The target was a bacterial HTH arsR-type domain-containing protein.

Target sequence: MKKTASAFKAIGEPNRLKIVELLSSGEKCVCEIEAALDLPQNLVSHHLRVLREADLITVCCEAQWKHYSLNKKSINSLAKNLQNLTHKKCSNISPRKSCTL

Starting minibinder sequence: GLLAEFRRPSPEAKRRAVELVEENRVEGLGRRREGDYYLNIYRDLETGLYYYVFLRREGGDVRLILAMALPREYRAREAIRALREVARELRQ

Folding the sequences together gives this model.
């Protein structure tokens, strides 16, 4: 699926994956993300844009300024898409006799 | 002296710094880490004020602790040390 491939491309960059990991412990503002990544502000803004456009993070206005959070629904859907590849049943082949674990 | 200038953090400076960074209206002037403490220094491109954004690592998180806007640029090493002392005094 085109959306699934775009999401993997967005998360498959080291700094963007690190942002996703940072947000797993809760929401953060741009300054907190910048400090944790030790990257120039314009690069952080670029990475946040890519993740937001891929629907992997959301902007939340619960405080006086913007906070970024994981889009858990989108992340969970991505994980399910991968898991479905390992759980598909073959409809036209004999089972392997030694496939146990 | 230098410590006295850093003794007036404000919630307004915090909000303004985050807003300016979000809107890409600053020049990043430096970043410094000492132990669990982080300092980001920005210059507001419109007003010329210098924002000192002080953060602390708490477990796996980095949290914004305080910020201030000053008319003068200070070296990051001096600023982070002053701000660590201010933060220590603000904790009970």
């Amino acid at each position: 699926m085109k959306k699934t491939a775009s999401a993997f491309k967005a998360i498959g960059e080291p700094n963007r994956l690190k942002i996703v990991e940072l947000l797993s412990s809760g929401e953060k503002c741009v300054c907190e993300i910048e400090a944790a990544l030790d990257l120039p502000q314009n690069l952080v803004s670029h990475h946040l844009r890519v993740l937001r456009e891929a629907d992997l993070i959301t902007v939340c206005c619960e405080a006086q300024w913007k906070h970024y959070s994981l889009n858990k629904k989108s992340i969970n859907s991505l994980a399910k898409n991968l898991q479905n590849l390992t759980h598909k049943k073959c409809s036209n082949i004999s089972p392997r006799k030694s496939c146990t674990l | 002296g230098l410590l006295a200038e850093f003794r007036r953090p404000s919630p307004e400076a915090k909000r303004r710094a985050v807003e300016l960074v979000e809107e890409n209206r600053v020049e990043g002037l430096g970043r410094r880490r000492e132990g669990d403490y982080y300092l980001n220094i920005y210059r507001d491109l419109e007003t010329g004020l210098y924002y000192y954004v002080f953060l602390r690592r708490e477990g796996g998180d980095v949290r914004l602790i305080l910020a201030m806007a000053l008319p003068r640029e200070y070296r990051a090493r001096e600023a982070i040390r002053a701000l660590r002392e201010v933060a220590r005094e603000l904790r009970q």

All structures and changes in binding described here were predicted by computation, not measured.

The first mutant had arginine in place of the binder's Lys14 and aspartate in place of Glu22, both in helix 2. Its predicted effect on binding was unfavorable relative to the reference, the best design so far. Lys14 had rested on the target's Trp65, whereas arginine found no steady partner. Glu22 had lain against the target's Val30, Lys66 and Tyr68, hydrogen bonding to the tyrosine; the shorter aspartate made only a salt bridge to Lys66. The pose also shifted, and neither substitution could be blamed alone. The starting design remained the reference.

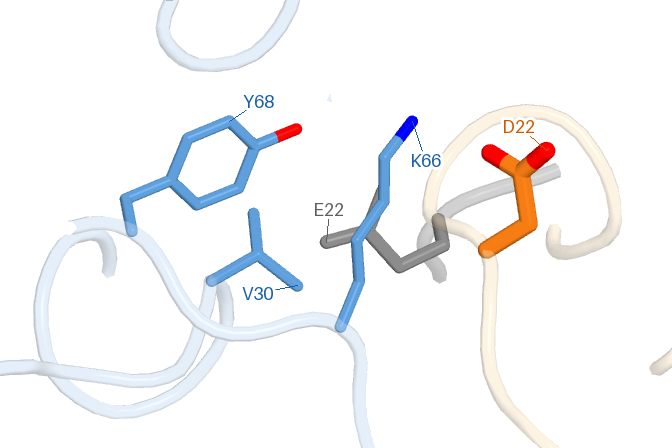
Aspartate in place of Glu22 near the target's Val30, Lys66 and Tyr68, with the old side chain gray, the new one orange and target residues blue. These views use one predicted model apiece and draw its polar contacts as dashes; a bond that most other predictions lack is treated as absent in the text.

Leucine in place of Arg31, in a binder loop, was predicted to weaken binding. Arginine had contacted the target's Asp38 and Leu39 and formed a salt bridge with the aspartate. Leucine lay against Ala35 and Asp38 but had no charge to offer, which probably explained the loss. The reference was kept.

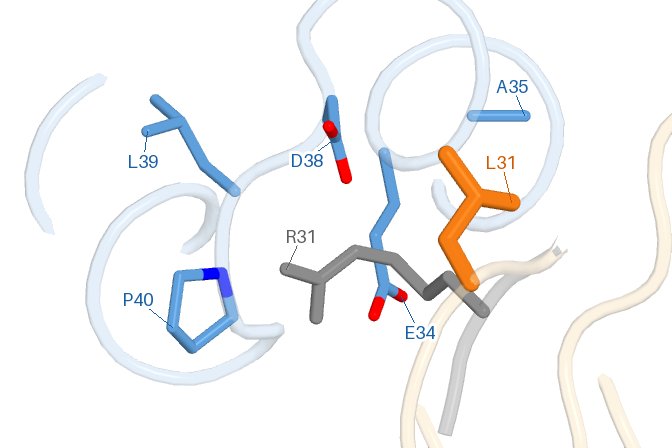
Leucine in place of Arg31, with the target's Ala35, Asp38 and Leu39.

The next mutant combined phenylalanine in place of Val21, in helix 2, with asparagine in place of Arg31. Of the two designs, the reference was by far the better predicted binder. Val21 had nestled against the target's Val30, Cys31 and Gln41, but the mutant could not be placed reliably on the target. Crowding by the ring and loss of the Arg31 salt bridge were both plausible, unseparated causes.

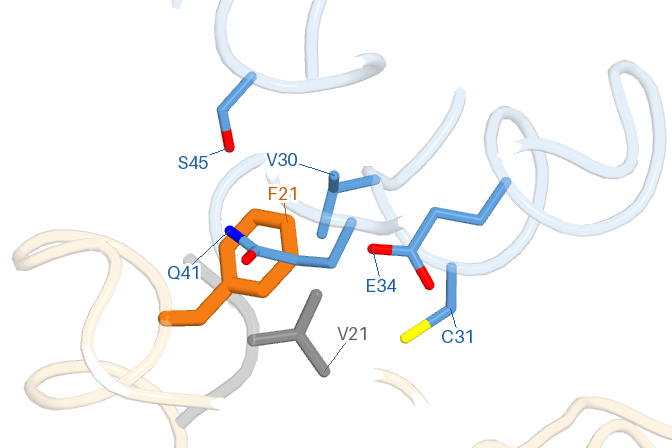
Phenylalanine in place of Val21, with the target's Val30, Cys31 and Gln41.

Isoleucine in place of Val18, in helix 2, together with leucine in place of Arg31, was an affinity-enhancing change in the model. Isoleucine kept valine's contacts with the target's Cys29 and Trp65 and also reached Cys31, while Leu31 sat as it had in the single mutant. Elsewhere, the binder's Val21, Tyr38 and Asp61 lost packing against the target's Gln41, Ala35 and Lys28, respectively. Since Leu31 alone had been unfavorable, the gain pointed to Ile18, whose extra carbon presumably filled the nonpolar patch better. The double mutant became the reference.

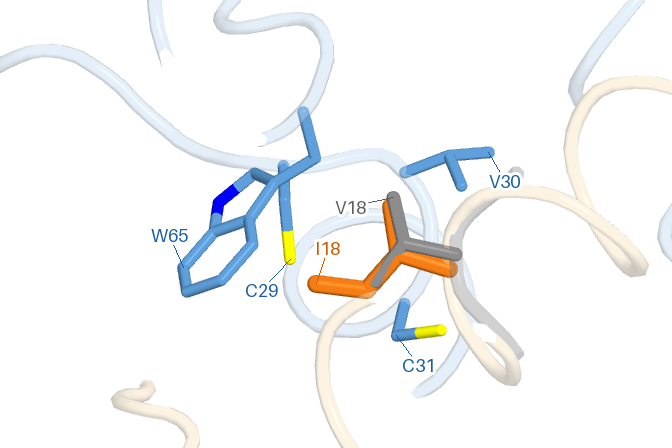
Isoleucine in place of Val18, with the target's Cys29, Cys31 and Trp65.

With histidine in place of Tyr42, in binder strand 3, the computed effect on binding was strongly unfavorable. Tyrosine had both hydrogen bonded to the target's Glu34 and packed against it. Histidine preserved only the hydrogen bond, and new contacts elsewhere, including a salt bridge from the binder's Glu22 to the target's Lys66, did not compensate. The larger ring apparently mattered, and tyrosine stayed.

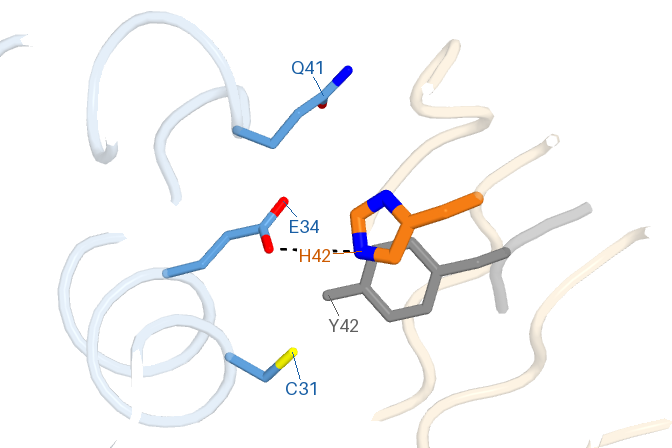
Histidine in place of Tyr42, with the target's Cys31, Glu34 and Gln41.

In the computational screen, tryptophan in place of Asp61, in binder strand 5, was predicted to weaken binding greatly. Aspartate had formed a salt bridge with Lys28 in a target loop. Tryptophan leaned on the same lysine, but nonpolar contact seemed a poor exchange for a complementary charge. The reference was unchanged.

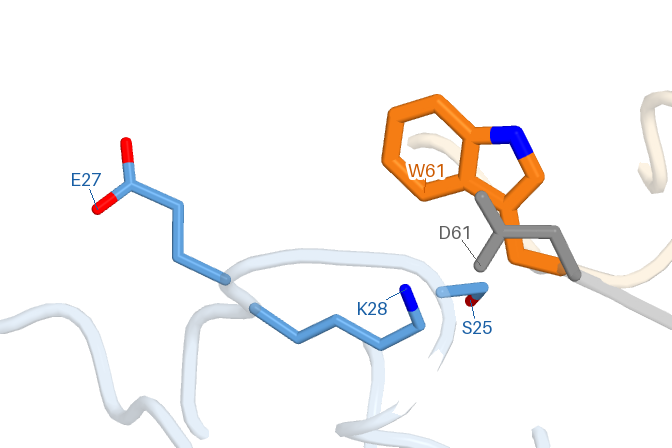
Tryptophan in place of Asp61, with the target's Ser25, Glu27 and Lys28.

Between the reference and a mutant with leucine in place of Tyr42, the better predicted binder was the reference. Leucine, which has no polar group, made no lasting contact with the target, although the binder's Asn40 picked up a hydrogen bond to the target's Glu34. Both replacements of Tyr42 had thus lost the packing on Glu34. The contacts did not explain why leucine cost less than histidine.

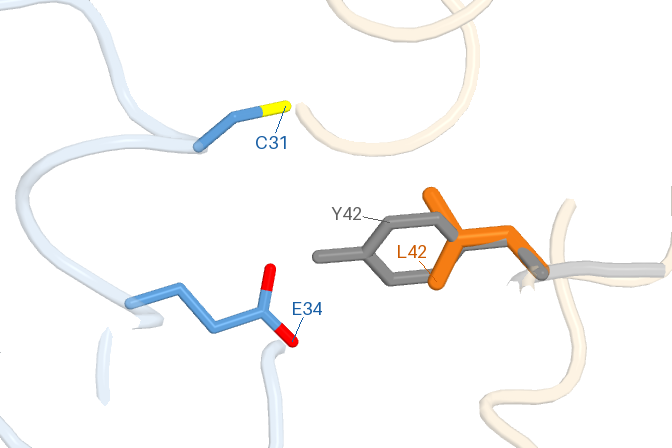
Leucine in place of Tyr42, with the target's Cys31 and Glu34.

Tryptophan in place of Asn40, in binder strand 3, sharply reduced the predicted affinity. Asparagine had only grazed the target's Glu34 and Ala35, and the mutant yielded no trustworthy pose. A lightly touching position may still have had too little room for an indole ring. Asparagine was retained.

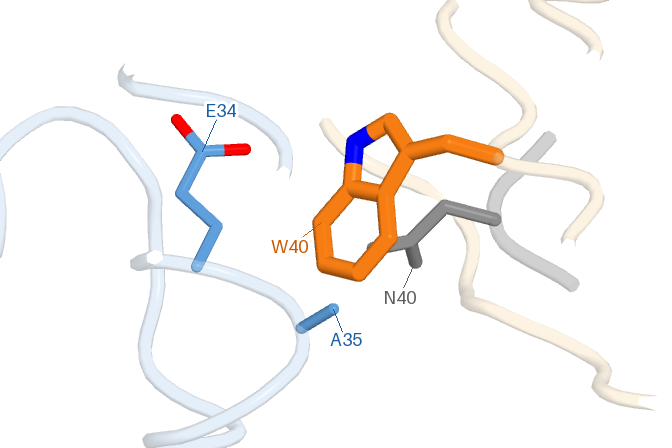
Tryptophan in place of Asn40, with the target's Glu34 and Ala35.

For methionine in place of Tyr38, in the same strand, the predicted effect on binding was favorable. In the reference, tyrosine had scarcely reached the target's Ala35. Methionine settled against it, and the binder's Val62 gained contact with the target's Glu32. A flexible nonpolar chain probably fitted the small alanine on this helix better than a rigid ring did. This mutant became the reference.

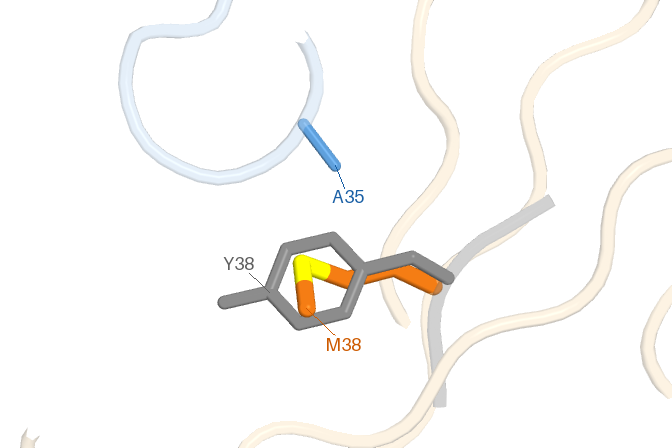
Methionine in place of Tyr38, with the target's Ala35.

Isoleucine in place of the binder's Glu22 was predicted to weaken binding severely, and the reference stood. No dependable pose emerged, so the new contacts were unknown. A branched hydrocarbon could not, however, reproduce glutamate's hydrogen bond to the target's Tyr68, and it probably suited the neighboring Lys66 poorly.

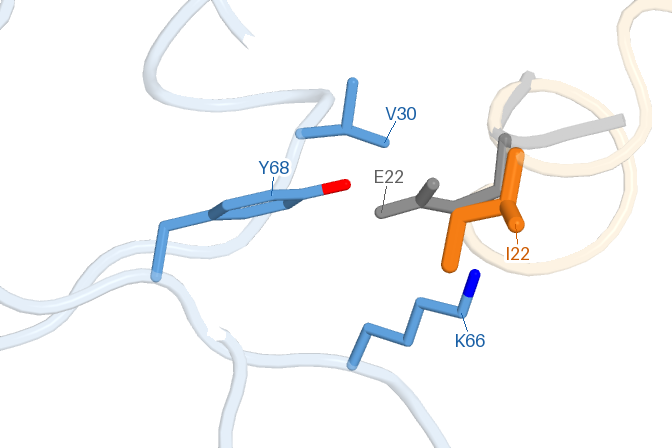
Isoleucine in place of Glu22, with the mutant laid onto the earlier design's pose beside the target's Val30, Lys66 and Tyr68.

Another mutant carried aspartate in place of Asn40 and leucine in place of Asp61. Of the two designs, the reference was expected to bind far better, and it was kept. The mutant adopted a different pose, in which Asp40 hydrogen bonded to the target's Asn15 and touched Leu39 but lay near the like-charged Glu13. Leu61 had no stable contact to replace aspartate's salt bridge to the target's Lys28 and hydrogen bond to Ser25. Either substitution could have driven the rearrangement.

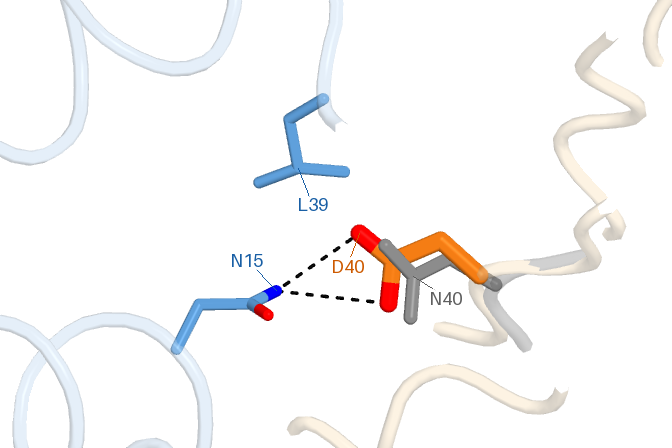
Aspartate in place of Asn40, with the old binder laid onto the new pose beside the target's Asn15 and Leu39.

Histidine in place of Leu64, in binder strand 5, was a strongly affinity-reducing change in the model. Like leucine, histidine packed against the target's Glu32 and made a backbone hydrogen bond to it, so the local contacts explained little. Elsewhere, the binder's Ile18 lost the target's Cys31, and Asp61 lost its hydrogen bond to Ser25. The polar ring may have disturbed the surrounding fit, and leucine stayed.

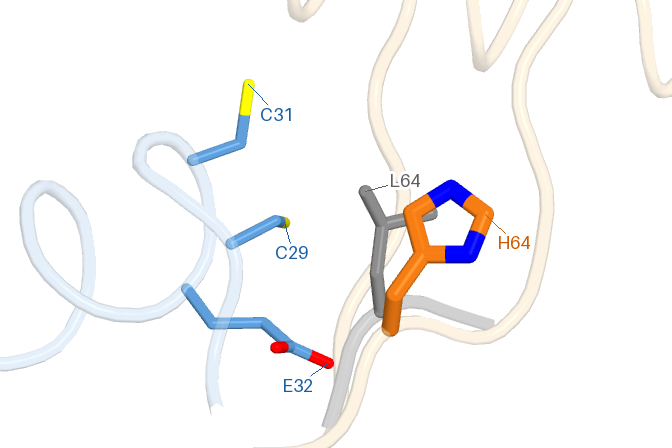
Histidine in place of Leu64, with the target's Cys29, Cys31 and Glu32.

The computed effect of serine in place of the binder's Glu22 was unfavorable for binding. Serine merely brushed the target's Val30 and reached neither Lys66 nor Tyr68. Together with the aspartate and isoleucine mutants, this suggested that the position needed glutamate's length as well as its polar tip. The reference was retained.

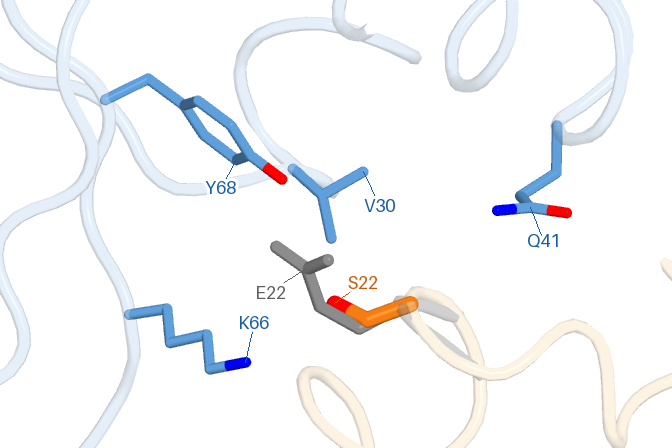
Serine in place of Glu22, with the target's Val30, Lys66 and Tyr68.

Leucine in place of Val26, in binder strand 1, was predicted to weaken binding. Both residues made a backbone hydrogen bond to the target's Gln41, and the binder's Val21 even regained contact with that glutamine. The contacts therefore offered no explanation, although β-branched valine generally suits a strand better than leucine does. Valine was kept.

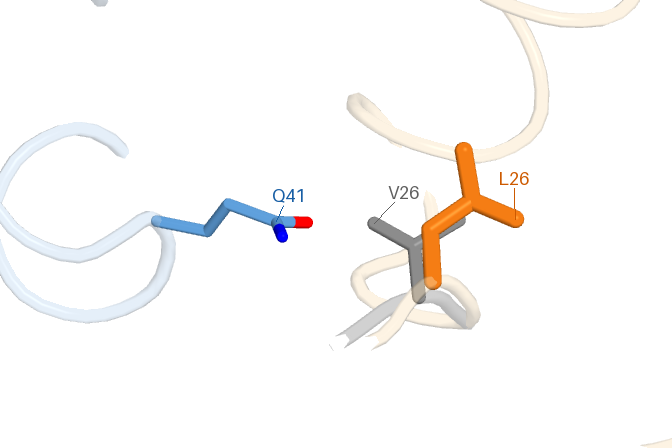
Leucine in place of Val26, with the target's Gln41.

Between the reference and a mutant with isoleucine in place of Gly60, in a binder loop, the better predicted binder was the mutant. Glycine had only skimmed the target's Leu22, whereas isoleucine lightly touched Glu21, Leu22, Ser24 and Ser25. The binder's Val62 gained a backbone hydrogen bond to the target's Lys28, while the hydrogen bonds from Val26 to Gln41 and from Asp61 to Ser25 disappeared. With such faint direct contacts, the benefit may have come from stiffening or reseating the loop. This mutant became the reference.

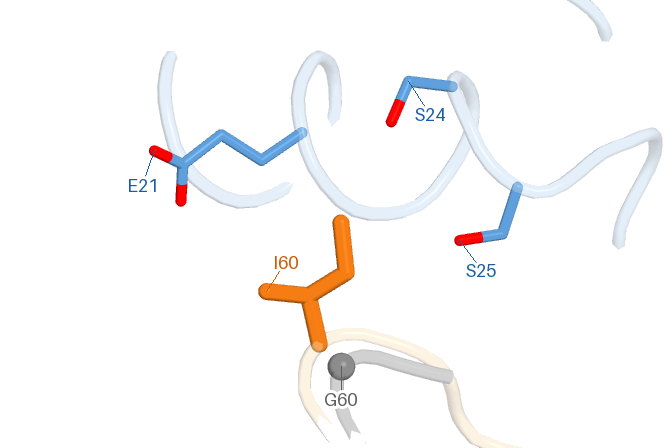
Isoleucine in place of Gly60, with the target's Glu21, Ser24 and Ser25.

Alanine in place of the binder's Asp61 lowered the predicted affinity. Aspartate had rested on the target's Ser25 and paired with Lys28, but alanine made only glancing contact with these and Leu22. The binder's Ile60 moved against the target's Glu21, while Val62 lost both its packing on Leu22 and its backbone bond to Lys28. Small and large uncharged replacements had now failed alike, suggesting that the salt bridge anchored this strand. Aspartate was retained.

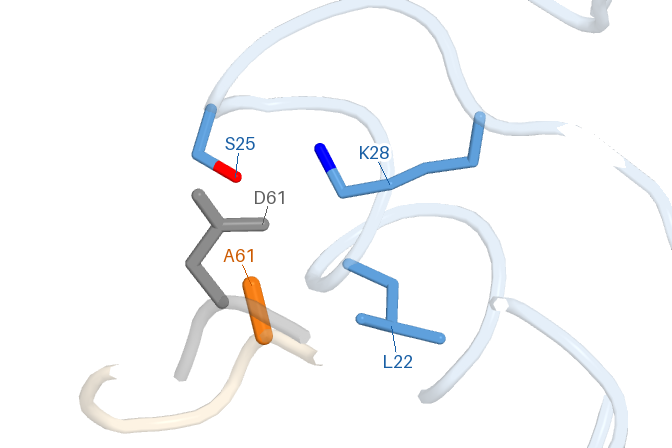
Alanine in place of Asp61, with the target's Leu22, Ser25 and Lys28.

The best design overall carried Ile18, Leu31, Met38 and Ile60. It had a confidently modelled interface and was predicted to bind far better than the starting design.

Final sequence: GLLAEFRRPSPEAKRRAIELVEENRVEGLGLRREGDYMLNIYRDLETGLYYYVFLRREGIDVRLILAMALPREYRAREAIRALREVARELRQ

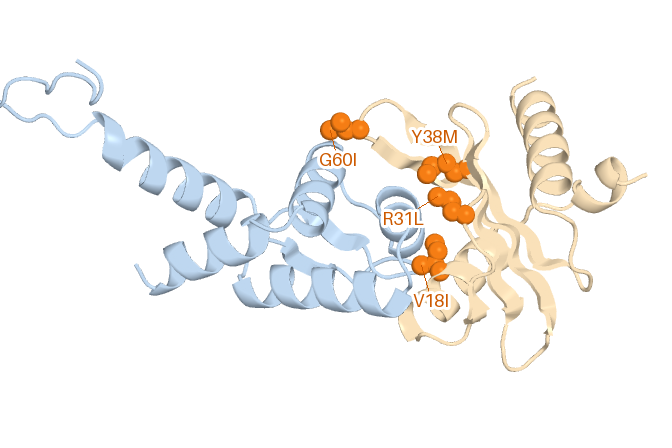
The final complex, with the target pale blue, the binder pale orange and the side chains that differ from the start as orange spheres.

For this target, the predictions favored closely fitting nonpolar side chains around a few well-placed polar ones. On binder helix 2, Ile18 covered the target's Cys29, Cys31 and Trp65, Val21 met Val30 and Cys31, and Lys14 and Arg15 flanked Trp65. On the binder's strands, flexible Met38 and Leu55 lay against the target's Ala35, while Val62 and Leu64 combined packing on Glu32 with backbone hydrogen bonds to Lys28 and Glu32, respectively. Isoleucine was preferred to glycine at binder position 60, and valine to leucine at 26. Leu31 was carried along with Ile18 but was never shown to help.

The favored polar anchors were a long glutamate at binder position 22 for the target's Tyr68 and Lys66, a tyrosine at 42 for Glu34, and a negative charge at 61 for Lys28. The predictions argued against shortening or neutralizing these anchors, putting a polar ring at 64 or crowding position 40 with a bulky aromatic, and less certainly against phenylalanine at 21 and aspartate at 40, which were tested only alongside other substitutions.